Changing side chains on a nanobody against a DUF971 family protein

The target, a DUF971 family protein from Candidatus Kryptonia: MLCPTKIERVNDKLKFTWNDGYESVLSLKFLRDNCPCAVCSAERDESSLIKLPVSGQYEIKEINLVGNYGIQITWGDGHNTGIYDFEYLRNLKEE

The starting nanobody: QVQLVESGGGLVQPGGSLRLSCAASGSISNVLYTGWYRQAPGKQRELVAHIYSDGSTNYADSVKGRFTISRDNAKNTVYLQMNSLKPEDTAVYYCNERSFKSGSIEEDGDLIEESWGQGTQVTVSS

The predicted pose of the binder on its target:
Amino acid sequence: MLCPTKIERVNDKLKFTWNDGYESVLSLKFLRDNCPCAVCSAERDESSLIKLPVSGQYEIKEINLVGNYGIQITWGDGHNTGIYDFEYLRNLKEE
Amino acid sequence: QVQLVESGGGLVQPGGSLRLSCAASGSISNVLYTGWYRQAPGKQRELVAHIYSDGSTNYADSVKGRFTISRDNAKNTVYLQMNSLKPEDTAVYYCNERSFKSGSIEEDGDLIEESWGQGTQVTVSS
């Protein structure tokens, strides 16, 4: 099973160390912009819309384990409907 | 806090079997995986087996085919069934658990914490 052995918050980033030794670093902004919930996915598909920043949308308030396969992130604007499974997190790539 | 208690160690002859238990108590809802490690006198602690929360397993090459890790969710207990025991399996066996620190995060730091049991002695000798 793919599983993180370490998730370290450093300023505006999360550093993941995986059980195969691979490491990845993802910014909080990137994680929020790639929230996998249905609403966020639909909004990304509407590329013609201009989206204004919401206060706290890139701040993490809580992280909770979901089942045995992922995490739920609660953002500073109250958004918490995305479940980031470990396979999804591992395959995310930020430039 | 999670507390881990190992049991089931003892003295056994070569070729014998033992079953170790690791009972977990406390806040156990955030467990990512549990494992068994062993340490022989004068040697470094080494991985024996992991069991992940989805039930998948991983074994050290030296124990594959002889040892089986399993979990009883109703008892919050992880087992290590050790068959075909050899003198080189003699060690203190430790249970280890990695769990997620759920809740508010406002500071830098690691979100995964580690818990260890006290260890149980396994001696394989004639």

Residues are numbered sequentially along each chain, not by an antibody scheme. At the outset, the binder's CDR3 lay against the target strands spanning Thr5 to Val10 and Lys61 to Leu65, while CDR1 and CDR2 gathered around target Met1 and Cys3. Every structure and every effect on binding described here was computed, not measured. Each candidate was made from the baseline, the best design up to that point, and compared with it.

1. Phe100Val/Ser104His/Glu106Arg changed CDR3, where Phe100 sat among target Ile7, Ile63, Asn64, Leu65 and Ile71, and the other two only grazed the target. Predicted association was less favorable than for the baseline. No reliable pose emerged. Shrinking the ring probably left a hydrophobic patch unfilled, though the other changes may have contributed.

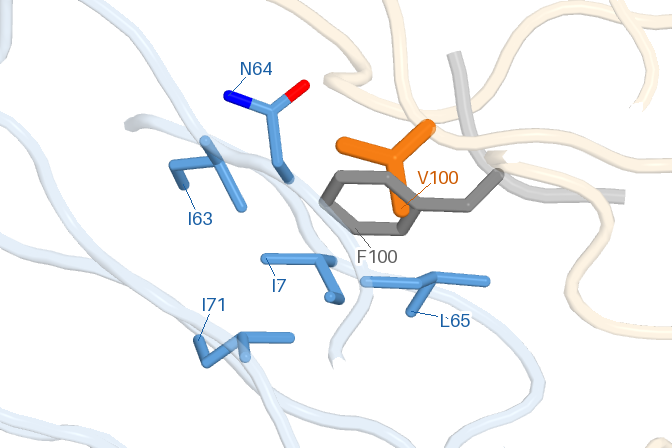
Phe100Val with target Ile7, Ile63, Asn64, Leu65 and Ile71 (old side chain gray, new one orange, target residues blue). Here and below, any dashes link polar atoms that lie close in one sampled model; a bond that most other predictions lack is treated as absent in the text.

2. Ser102Ile replaced a small polar residue that brushed target Ile63 and Asn64. It was predicted to be detrimental to binding. The isoleucine found no lasting contact, and although binder Asn30 gained a hydrogen bond to target Asn64, binder Ile105 lost its backbone bond to target Lys61. The branched side chain may have displaced the loop.

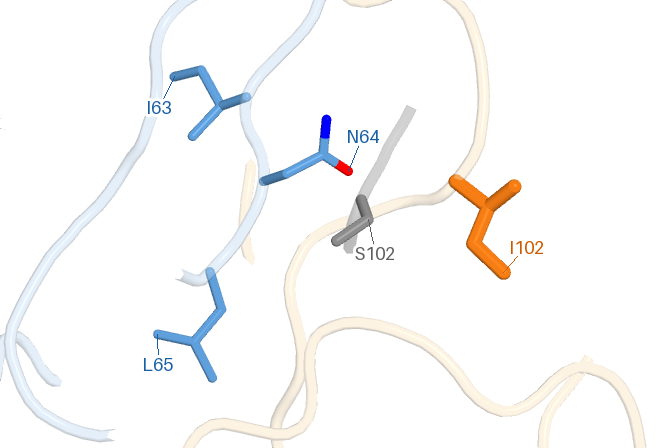
Ser102Ile with target Ile63, Asn64 and Leu65.

3. Phe100Asn swapped the ring lying against target Ile7, Ile63, Leu65 and Ile71 for an amide. According to the prediction, the binder became worse at holding the target. It had no dependable pose. Like valine, asparagine is probably too small for this patch, and it is polar besides.

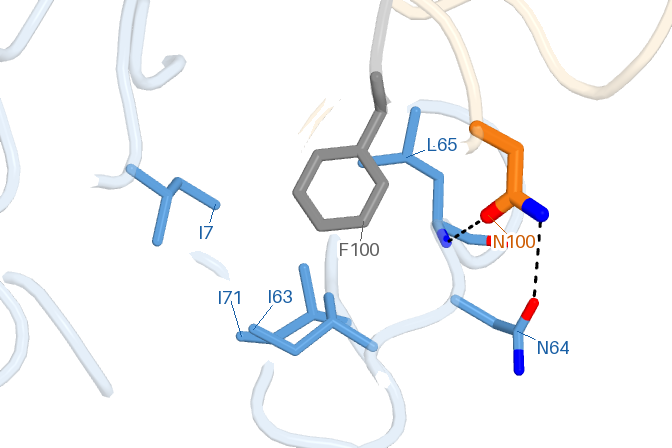
Phe100Asn with target Ile7, Ile63, Asn64, Leu65 and Ile71.

4. Tyr33Phe/Gly103Ser/Asp108Glu altered a tyrosine on target Cys3 and Thr5, a glycine skimming target Lys61 to Asn64, and an aspartate touching target Arg9, Val10 and Asn11. The modelled candidate appeared to bind less well. Phe33 lost target Cys3, Glu108 lost target Arg9, and the backbone bond from binder Ile105 to target Lys61 disappeared. These losses may have added up.

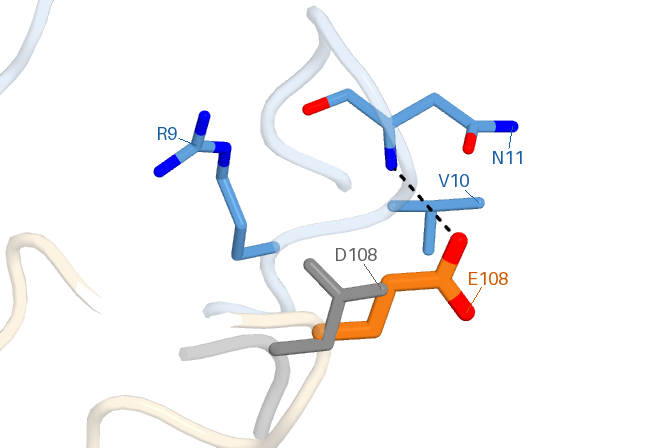
Asp108Glu with target Arg9, Val10 and Asn11.

5. Ser29Phe/Ser53Ala/Ile105Val changed a serine without steady contact, a serine on target Asn68, and an isoleucine resting on target Ile60 and Ile63. Predicted binding held steady, and the baseline stayed. Phe29 found no partner and Ala53 still met target Asn68. Val105 traded target Ile63 for Glu62 but kept its backbone bonds to target Arg9 and Lys61, so the shorter side chain seemed tolerable.

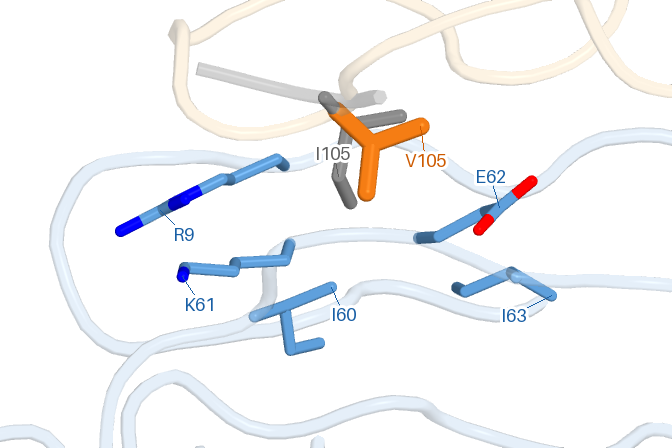
Ile105Val with target Arg9, Ile60, Lys61, Glu62 and Ile63.

6. Arg98Tyr/Ser104Pro/Ile105Val changed an arginine grazing target Thr5, a serine near target Lys61 and Glu62, and the same isoleucine. Association was predicted to be more favorable, and this candidate became the baseline. Tyr98 settled on target Thr5, and Val105 lay against target Arg9, Ile60, Glu62 and Ile63. Binder Ser102 bonded to the target Leu65 backbone and binder Glu107 formed a salt bridge with target Arg9, while binder Asp108 gave up several contacts. The new ring and a proline-stiffened loop could both have helped, but neither was tested alone.

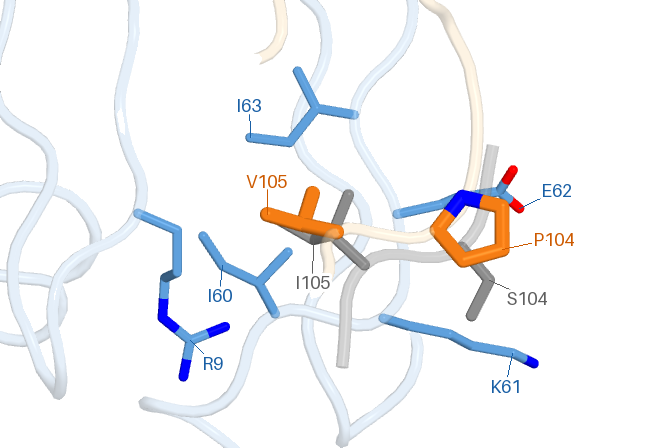
Ile105Val and Ser104Pro with target Arg9 and Ile60 to Ile63.

7. Asn30Ser/Val31Tyr changed CDR1, where Asn30 now rested on target Leu65 and Val31 had no regular partner. The pair was predicted to be neutral for binding and was not kept. Ser30 only brushed target Leu65, Tyr31 stayed unengaged, and binder Glu107 lost its salt bridge, suggesting that the lost contacts mattered little here.

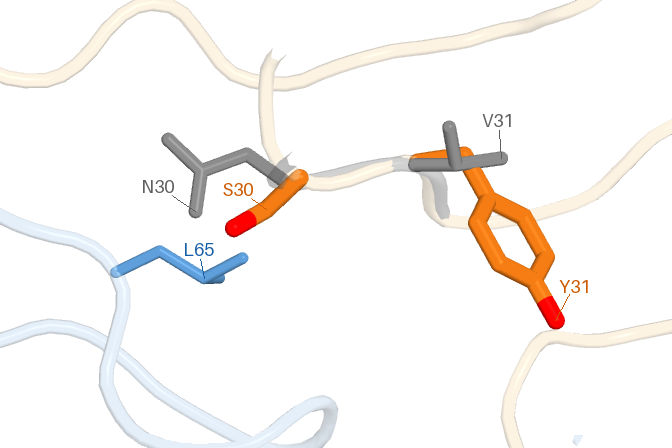
Asn30Ser and Val31Tyr with target Leu65.

8. Ser56Val/Gly109Ala/Ile112Pro replaced a serine near target Met1, a glycine bonded backbone to backbone with target Arg9, and an isoleucine lying along target Thr5, Lys6 and Ile7. The prediction made the binder far worse at holding the target. No convincing pose remained. Proline may have distorted the segment that followed the target strand, although its effect was not isolated.

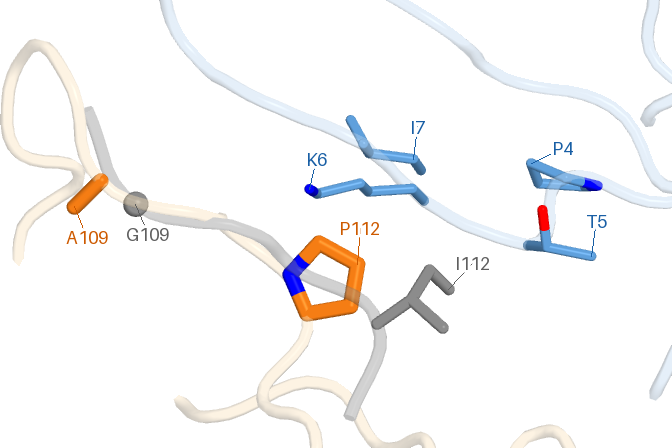
Ile112Pro and Gly109Ala with target Pro4 to Ile7.

9. Asp108Gln/Leu111Gly/Ile112His changed that same segment. Asp108 and Leu111 made backbone bonds to target Arg9 and Ile7 respectively, Leu111 also touched target Ile63, and Ile112 covered target Thr5 to Ile7. Modelled binding looked much poorer. The binder could not be placed with confidence, perhaps because two aliphatic side chains were lost and glycine loosened the backbone.

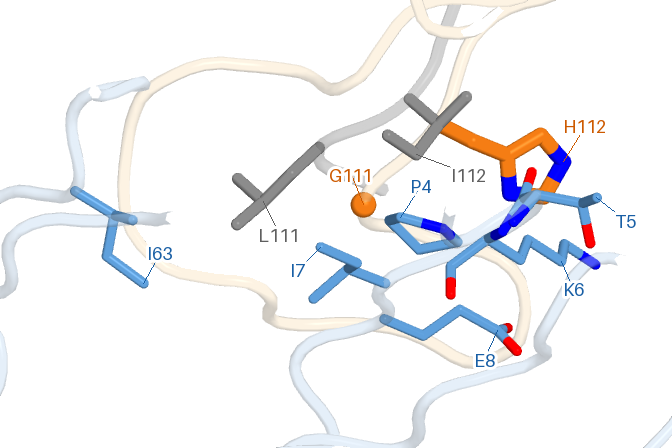
Ile112His and Leu111Gly, laid onto the baseline's pose, with target Pro4 to Glu8 and Ile63.

10. Asp54Leu/Gly109Gln/Ile112Leu replaced an aspartate on target Met1, the glycine paired with target Arg9, and the isoleucine on target Thr5 to Ile7. Much looser binding was predicted. The pose was again uncertain. Leucine is as hydrophobic as isoleucine but branches differently, so shape may matter at 112, though the other changes could also be responsible.

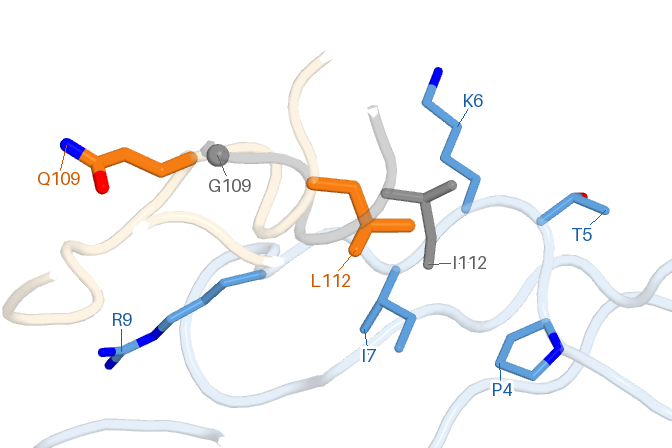
Ile112Leu and Gly109Gln with target Pro4 to Ile7 and Arg9.

11. Tyr52Trp/Asp54Ser changed CDR2, where both residues touched target Met1, and Tyr52 also met target Cys3 and hydrogen-bonded to target Asn19. Predicted association was strongly disfavored relative to the baseline. Ser54 kept its contact, but Trp52 lost target Met1 and the hydrogen bond, and binder Tyr33 left target Cys3. The larger ring, lacking a hydroxyl, probably suited this corner poorly, though it was not tried alone.

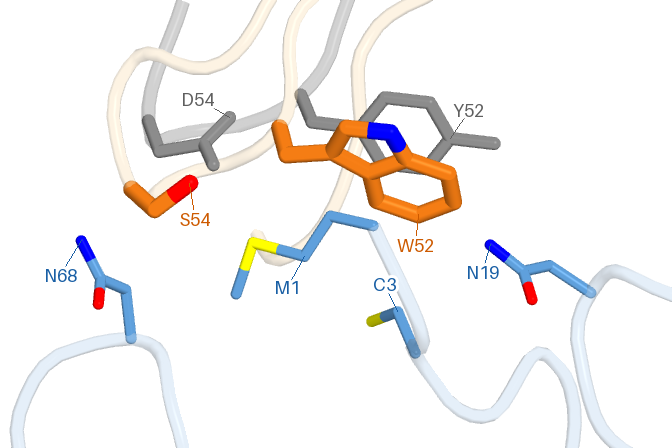
Tyr52Trp and Asp54Ser with target Met1, Cys3, Asn19 and Asn68.

12. Ile112Phe put an aromatic ring in place of the isoleucine along target Thr5, Lys6 and Ile7. It was predicted to be highly detrimental to binding. This change alone left no trustworthy pose. Together with the proline, histidine and leucine candidates, it suggested that the site needs isoleucine's compact, beta-branched shape, which also suits an extended backbone.

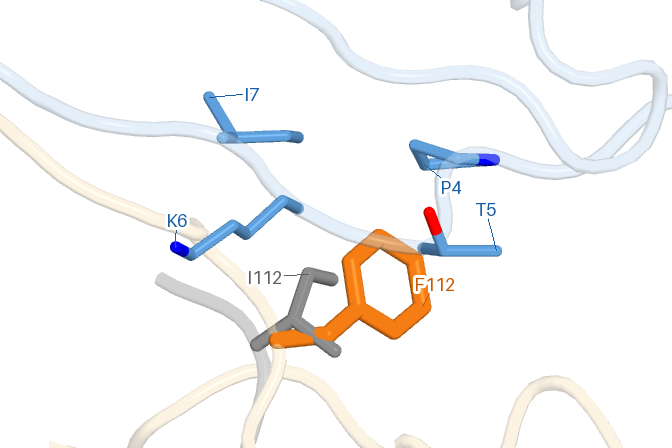
Ile112Phe, laid onto the baseline's pose, with target Pro4 to Ile7.

13. Glu107Gly removed a side chain from a residue that formed a salt bridge with target Arg9 and bonded to the target Asn11 backbone. According to the prediction, the binder held the target less well. Gly107 only grazed target Arg9, and binder Ser102 lost its bond to target Leu65. Binder Asp108 returned to target Arg9 and Val10, apparently without making up the loss on this baseline.

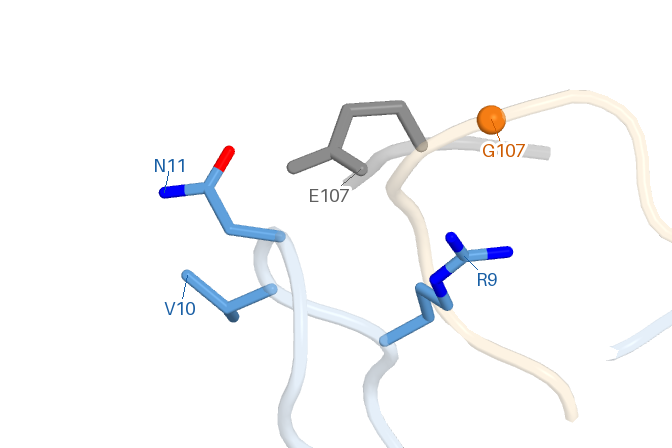
Glu107Gly with target Arg9, Val10 and Asn11.

14. Tyr52Gln/Glu106Asp/Gly109Leu changed the tyrosine on target Met1, Cys3 and Asn19, a glutamate brushing target Arg9, and the glycine paired with that arginine's backbone. The candidate was expected to bind far worse. It had no well-defined pose. Glutamine, like tryptophan, may have failed to supply tyrosine's combination of ring and hydroxyl, but the other changes left the cause open.

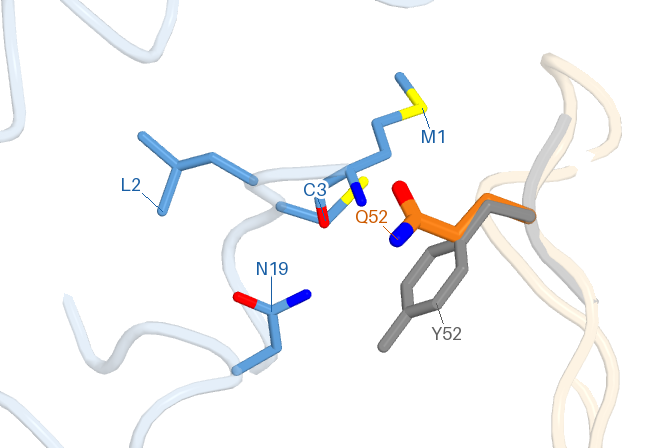
Tyr52Gln, laid onto the baseline's pose, with target Met1, Leu2, Cys3 and Asn19.

15. Gly109Ile added a branched side chain to the glycine bonded to the target Arg9 backbone. Computed binding stayed level, and the change was not kept. Ile109 lost that bond and only skimmed target Ile7 to Arg9, while binder Leu32 and Glu107 gained contacts. Glycine was evidently not essential, so the earlier losses involving position 109 may have come from the accompanying changes.

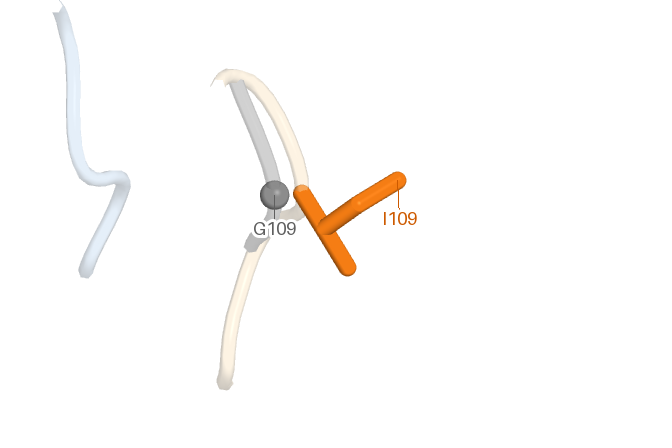
Gly109Ile, with no target residue close enough to be drawn.

16. Tyr33Met replaced the CDR1 ring resting on target Cys3. Predicted association was favored, making this the new baseline. Met33 kept the contact, and neighboring binder Leu32 reached target Pro4. A flexible side chain may fit here more easily than the ring of tyrosine or phenylalanine.

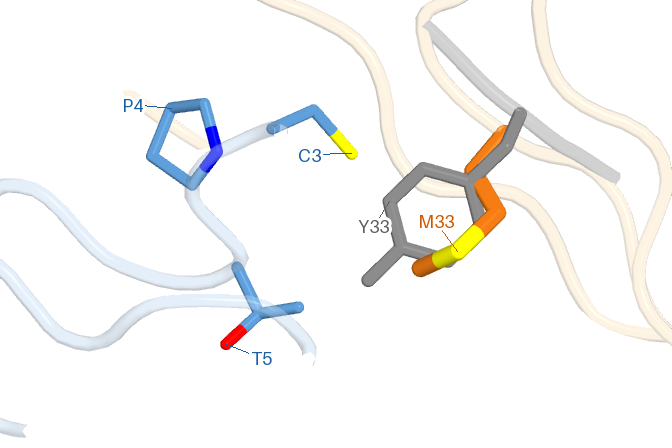
Tyr33Met with target Cys3, Pro4 and Thr5.

17. Val31Tyr enlarged a CDR1 residue with no steady target contact. It was predicted to be neutral for binding, and the baseline stood. As before, the tyrosine found no partner, which probably explains its lack of effect.

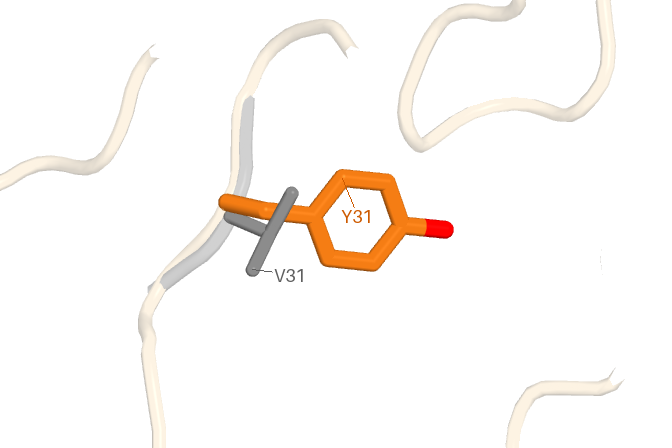
Val31Tyr, with no target residue close enough to be drawn.

18. Thr34Ser/Glu107Gly changed a threonine with no regular target contact and the glutamate, which by then bonded only to the target Asn11 backbone. According to the prediction, the binder held the target better, and both changes were kept. Ser34 made no steady contact, and Gly107 grazed target Arg9. Binder Gly103 and Val105 gained backbone bonds to target Asn64 and Lys61, while binder Asp108 and Asp110 each lost a hydrogen bond. With no salt bridge left to lose, glycine may have cost less than before, but Ser34 or the Met33 background could also explain the reversal.

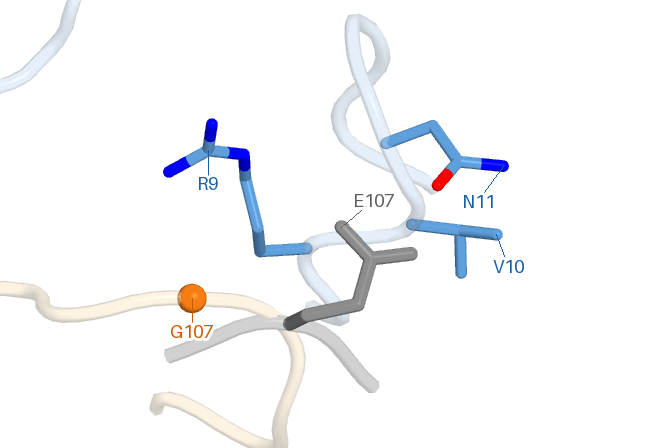
Glu107Gly with target Arg9, Val10 and Asn11.

That candidate was the best overall, with a confidently modelled interface and far better predicted binding than the start. It carried Tyr33Met/Thr34Ser/Arg98Tyr/Ser104Pro/Ile105Val/Glu107Gly.

Its sequence: QVQLVESGGGLVQPGGSLRLSCAASGSISNVLMSGWYRQAPGKQRELVAHIYSDGSTNYADSVKGRFTISRDNAKNTVYLQMNSLKPEDTAVYYCNEYSFKSGPVEGDGDLIEESWGQGTQVTVSS

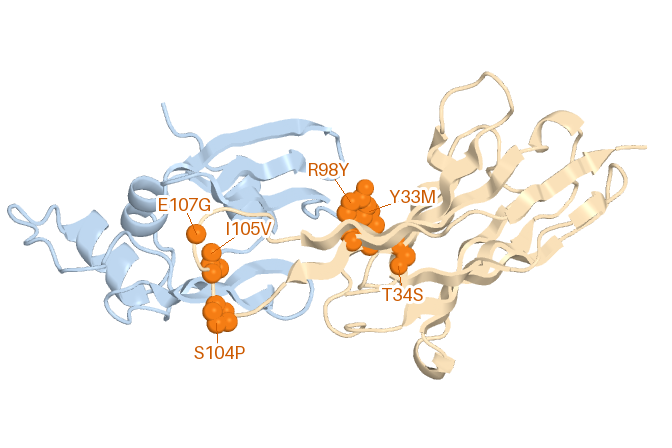
The final complex, target pale blue and binder pale orange, with side chains that differ from the start as orange spheres.

The predictions favored a CDR3 that made backbone bonds to both target strands and was anchored by hydrophobic side chains: a large ring at binder position 100 against target Ile63, Leu65 and Ile71, leucine at 111 on target Ile7, and isoleucine at 112 along target Pro4 to Ile7. Around target Met1, Cys3 and Asn19, they favored methionine at binder position 33 and, less certainly, keeping Tyr52. Binder Tyr98, Pro104 and Val105 were favored as a group, and the value of Gly107 depended on the rest of the design.

They argued against small or polar residues at binder position 100, isoleucine in place of Ser102, and every replacement tried for Ile112. Added bulk at binder positions 29, 31 and 109, where it found little to touch, brought no predicted gain.